The target is a bacterial protein containing a DUF6036 domain. The site considered here spans helices, strands and loops, and mixes charged side chains with hydrophobic ones.

Target sequence: MGMDKQQLVDYFARVDQQLTQPAELLIYGSAAFILLDEENRTSLDLDVAGPYSKLDFDEFCQASRLAGLEVNPIDPGAPEHVEWISGARLCLAAPHTTETITLWQGRHLVVKTVGSADLVASKLIRYDPIDQGDVRYLVHQSRMTHDDVVKAVERLPAGFRQDALVRENLGNLAMDMKSWTKEA

The starting design is a helical minibinder of 68 residues: MTEDERTDLRLRSTAGFYDALLRHYRRKLAGSSDPRRRRDIRASIRRVEGMAEQNRRELAAFRARVAQ

All structures and binding effects below are computed, and none has been tested experimentally. Each mutant is made from the parent, meaning the best design so far. The starting design cannot be placed reliably on the target, so we begin without knowing what its residues touch.

The first mutant, Arg6Phe, trades a positive charge in binder helix 1 for an aromatic ring. Predicted binding is essentially unchanged relative to the parent. The placement remains uncertain, and Arg6 stays.

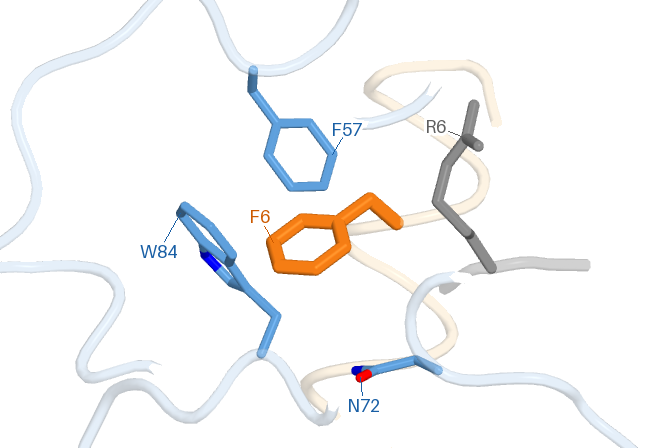
Arg6Phe, with the old side chain in gray, the new one in orange, and target Phe57, Asn72 and Trp84 in blue. Here and below, any dashes link polar atoms that lie close in one sampled model; some don't hold up in repeat predictions, and the text doesn't count them.

Tyr18Arg makes the opposite kind of swap in the same helix. The computed outcome is a loss of binding. Neither version settles into a dependable pose, so contacts cannot explain why.

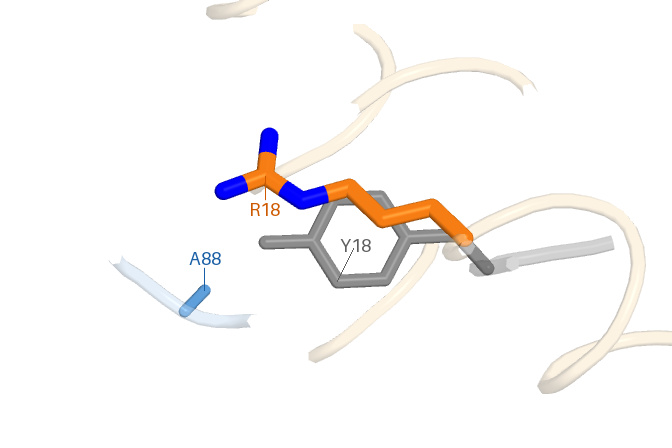
Tyr18Arg, shown with target Ala88.

Phe17Arg and Lys28Glu together replace a ring with a charge and reverse another charge in helix 1. The pair is estimated to diminish binding. We have no trustworthy interface to inspect and cannot separate their effects.

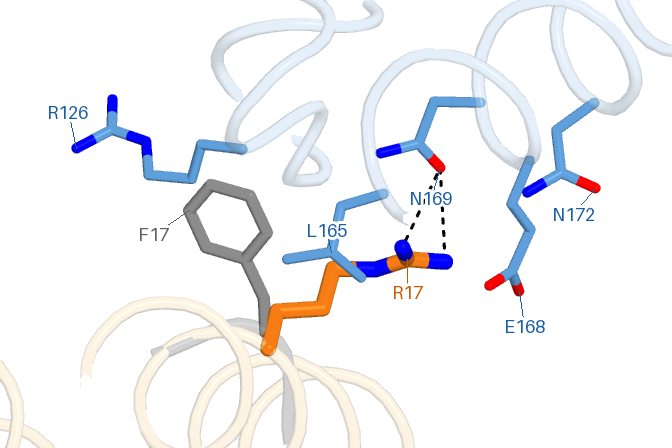
Phe17Arg, with the old binder laid onto the new pose beside target Arg126, Leu165, Glu168, Asn169 and Asn172.

Next come Leu9Ile and Lys28Asp, both in helix 1. Bearing these changes, the binder is expected to bind less strongly, and its position is unresolved. Both mutants with an acid at position 28 lose ground, which may reflect a preference for lysine, although each carries a second change.

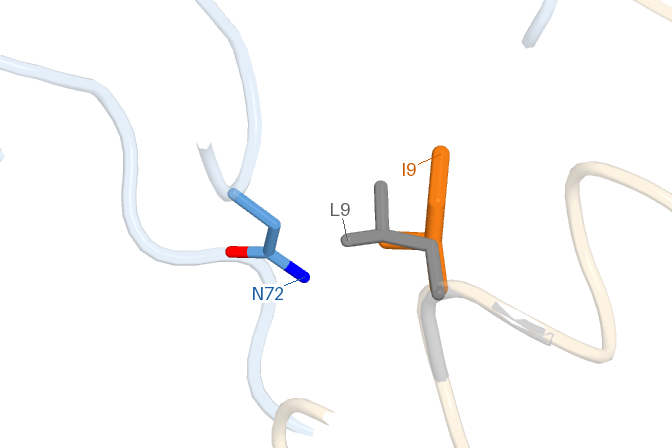
Leu9Ile, with the old binder laid onto the new pose beside target Asn72.

His24Gln exchanges an imidazole in helix 1 for an amide. This mutant's predicted affinity probably stays level with the parent's. Both groups can form hydrogen bonds, but no reliable structure shows whether that matters here. His24 is retained.

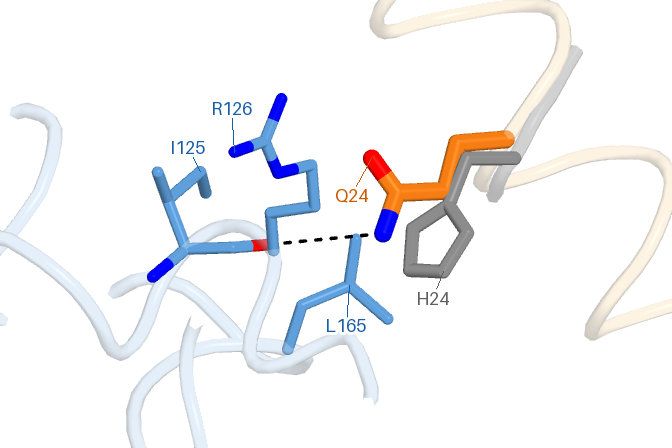
His24Gln, shown with target Ile125, Arg126 and Leu165.

Phe17Arg now appears with Arg47Leu, which removes a charge from helix 2. Modelled binding is weakened relative to the parent, again without a clear pose. Phe17Arg is common to two weaker mutants, though neither isolates it.

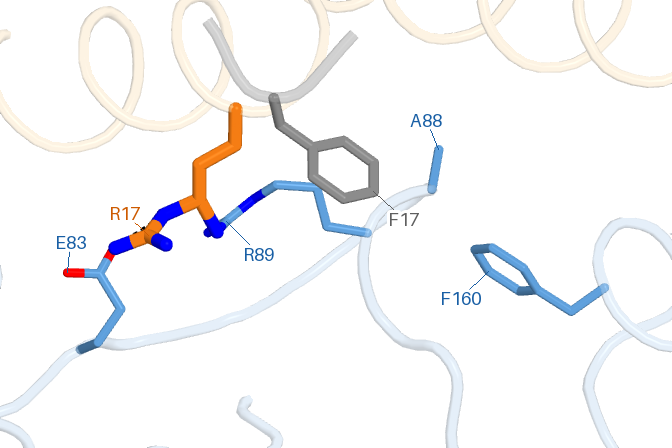
Phe17Arg, shown with target Glu83, Ala88, Arg89 and Phe160.

Asp40His removes a negative charge from helix 2. The predicted outcome is no real change in binding. There are no dependable contacts to compare, and the parent keeps Asp40.

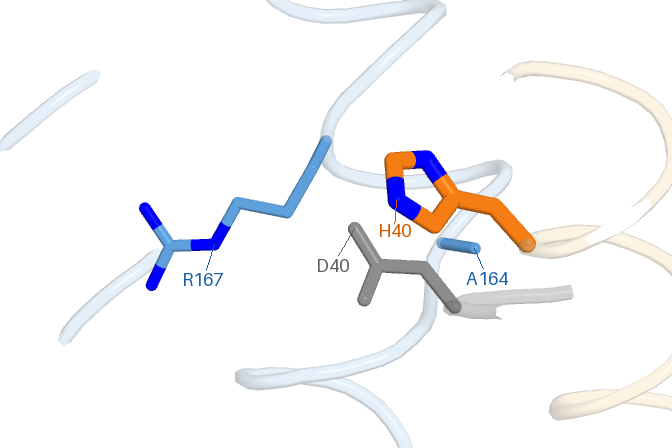
Asp40His, shown with target Ala164 and Arg167.

Tyr25Trp enlarges an aromatic side chain in helix 1 and removes its hydroxyl. The calculation suggests that this diminishes binding. Either difference could be responsible, and the uncertain placement leaves the question open.

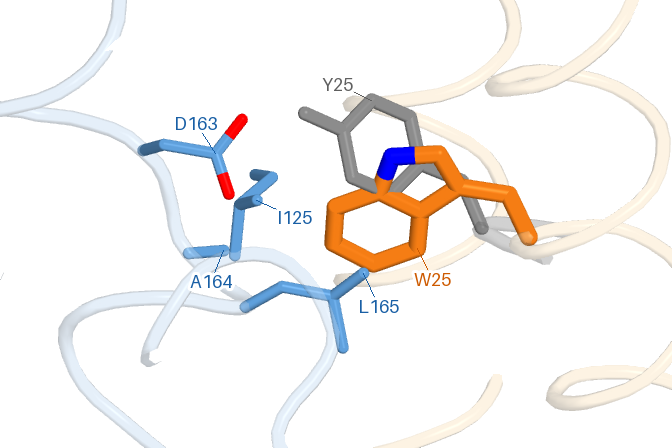
Tyr25Trp, shown with target Ile125, Asp163, Ala164 and Leu165.

In helix 1, Arg10Lys preserves a positive charge while Phe17Met preserves hydrophobic character. With both changes, the binder is predicted to hold the target less strongly. No firm pose explains this, but every mutant lacking Phe17 has fared worse, which suggests that its ring is useful.

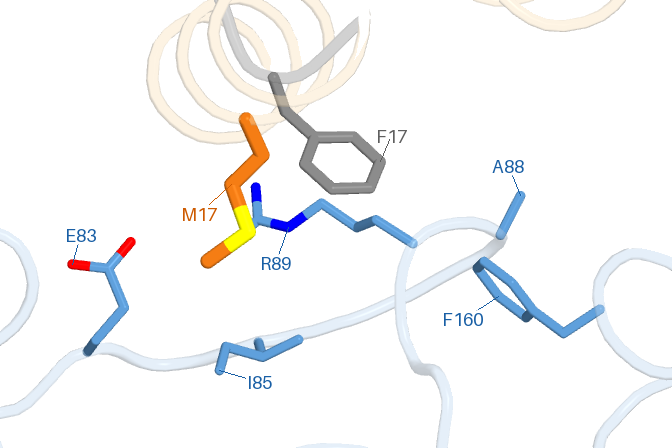
Phe17Met, shown with target Glu83, Ile85, Ala88, Arg89 and Phe160.

Leu9Ile is now paired with Ser44Asn in helix 2. The computed affinity probably sinks below the parent's. Contacts offer no explanation, although both new residues generally favor helices less than those they replace.

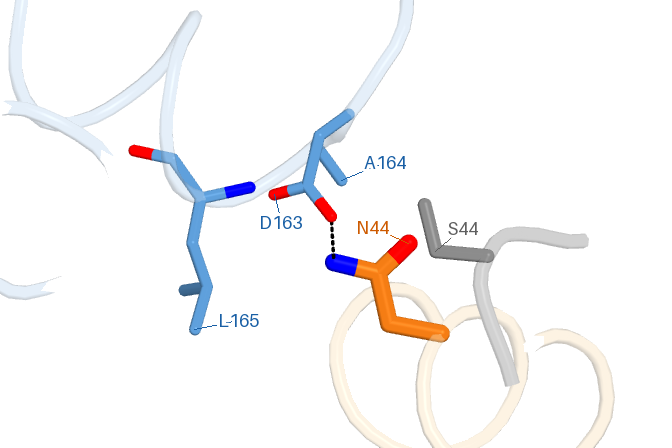
Ser44Asn, shown with target Asp163, Ala164 and Leu165.

Ser13Arg puts a long, positive side chain in place of a small, polar one in helix 1. Predicted binding improves relative to the parent, and the binder now takes a well-defined position. Its Arg13 forms a salt bridge with target Glu83, lies against Glu83 and Asn72, and hydrogen bonds to the backbone of Asn72 and Pro73. Arginine's reach and charge plausibly anchor the helix where serine cannot. This mutant becomes the parent.

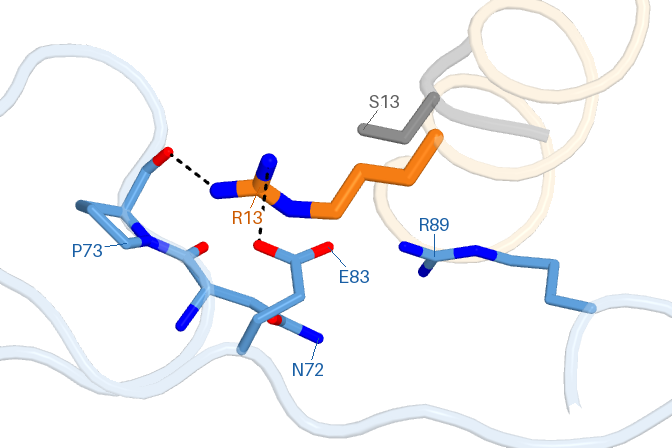
Ser13Arg, shown with target Asn72, Pro73, Glu83 and Arg89.

Consider Leu21Phe with Ser44Arg. In the parent, Leu21 of helix 1 rests against target Ile125, while Ser44 hydrogen bonds to target Asp163 and the backbone of Ala164. The modelled outcome is a loss of binding. Arg44 makes a salt bridge with Asp163 and touches target Ile125 and Leu165, but Phe21 finds no lasting partner and the binder shifts. Its Phe17 leaves target Phe160, and its Tyr25 gives up Asp163 for the backbone of Ile125. The added bulk may dislodge the binder, costing more than the salt bridge supplies. Neither change is kept.

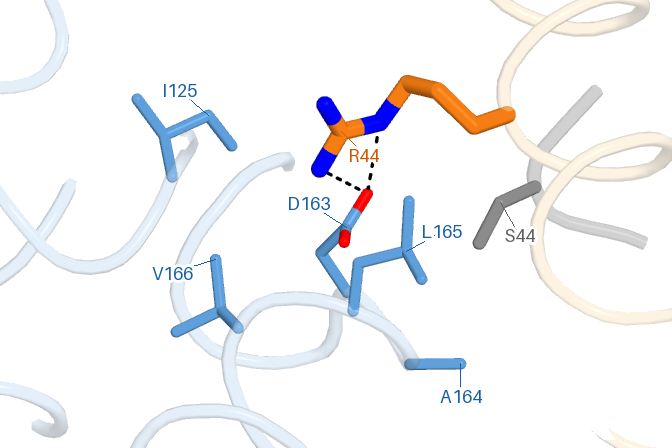
Ser44Arg, shown with target Ile125, Asp163, Ala164, Leu165 and Val166.

Arg36Ala shortens a helix 2 residue that has no consistent contact with the target. By the model's estimate, binding is about the same. Alanine makes no lasting contact either, so the position probably lies outside the interface. Arg36 stays.

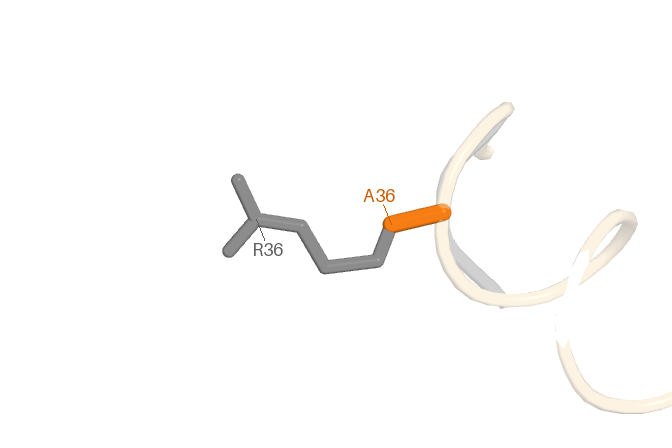
Arg36Ala, with no target residue near enough to be drawn.

Tyr25Arg replaces a residue that hydrogen bonds to target Asp163 and lies against Asp163 and Leu165. Carrying this change, the binder is predicted to bind far more strongly. Arg25 forms a salt bridge with Asp163, hydrogen bonds to the backbone of target Ile125 and still touches Leu165. Arginine seems to suit a spot where an acid adjoins a hydrophobic residue, offering both a charged tip and a hydrocarbon stem. Tyrosine and the tryptophan tried earlier lack that charge.

Elsewhere, binder His24 and Arg47 gain hydrogen bonds to target Asp128 and Gln162, respectively. Binder Lys28 and Ile41 lose touch with Leu165, Ser44 loses its backbone bond to Ala164, and Asp40 comes close to the similarly charged target Glu168. This mutant is the new parent.

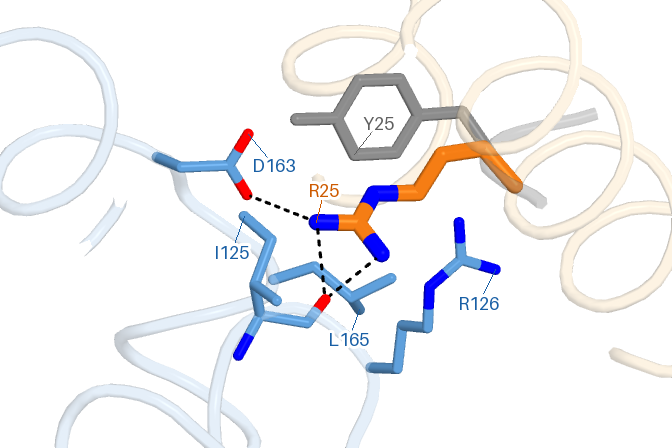
Tyr25Arg, shown with target Ile125, Arg126, Asp163 and Leu165.

The next mutant combines Ala20Glu and Asp40Asn. Ala20 in helix 1 only grazes target Arg126, and Asp40 sits near target Glu168. The predicted affinity probably rises above the parent's. Glu20 still just brushes Arg126, whereas Asn40 hydrogen bonds to Glu168 and rests on target Ala164. Binder Thr14 and Leu21 lose their packing against target Arg89 and Ile125, respectively.

Replacing repulsion with a hydrogen bond is a plausible reason, but neither change is tested alone. Asp40His also removed the charge, with no clear benefit, so the particular side chain or a settled pose may matter too. Both changes are carried forward.

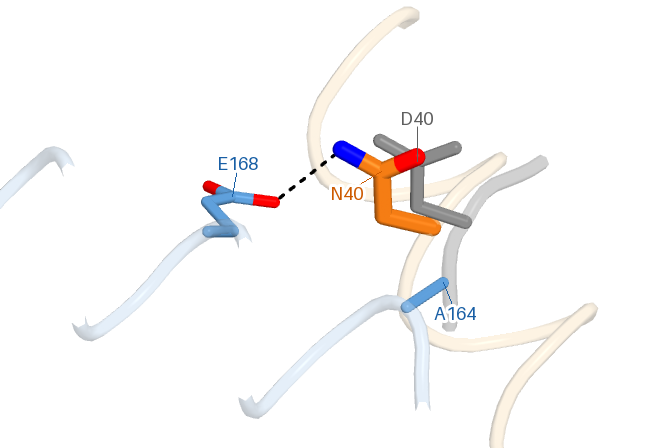
Asp40Asn, shown with target Ala164 and Glu168.

Arg6Phe returns on this parent, where Arg6 lies against target Phe57 and forms a salt bridge with Asp58. Computed binding is about unchanged. Phe6 contacts target Phe57 and Trp84, and binder Arg13 gains packing against Glu83. Aromatic contact may roughly repay the lost salt bridge. The parent stands.

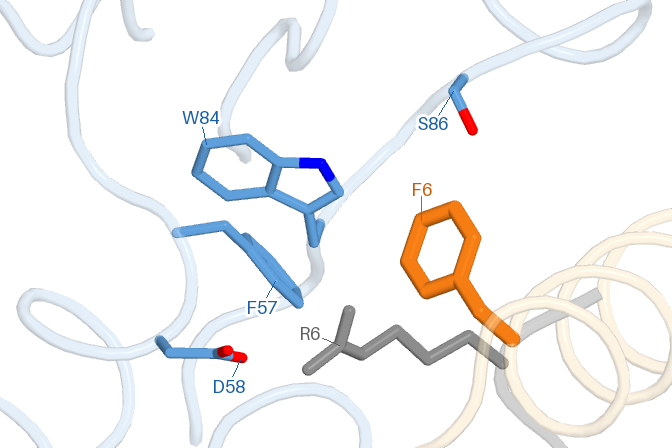
Arg6Phe, shown with target Phe57, Asp58, Trp84 and Ser86.

The best design overall carries Ser13Arg, Ala20Glu, Tyr25Arg and Asp40Asn. It is predicted to bind far better than the starting design, through a confidently modelled interface.

Final sequence: MTEDERTDLRLRRTAGFYDELLRHRRRKLAGSSDPRRRRNIRASIRRVEGMAEQNRRELAAFRARVAQ

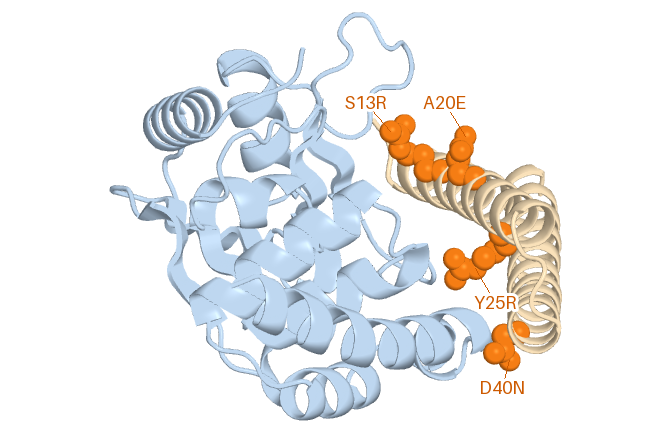
The final complex, with the target in pale blue, the binder in pale orange, and side chains that differ from the start as orange spheres.

What does this target want from a binder? Above all, the predictions favor arginines at binder positions 13 and 25, which reach target Glu83 and Asp163 while hydrogen bonding to nearby backbone. Along the same helix, they favor keeping an aromatic Phe17 against target Arg89 and Phe160, a hydrophobic Leu21 against Arg126, and a polar His24 and positive Lys28 beside Asp128. Support for these four is less direct, and glutamine was tolerated at position 24 in the starting design.

On helix 2, the favored design has a neutral amide at position 40 and a positive Arg37 facing target Glu168. Its hydrophobic Ile41 rests on target Leu165, its small Ser44 hydrogen bonds to Asp163, and its Arg47 reaches Gln162. Position 6 accepts arginine or phenylalanine, and position 36 arginine or alanine.

The predictions argue against arginine at binder position 18 and tryptophan at 25. On the weaker evidence of paired changes, they also discourage replacing Phe17, placing isoleucine at 9 or acids at 28 and 40, and adding bulk at 21 and 44.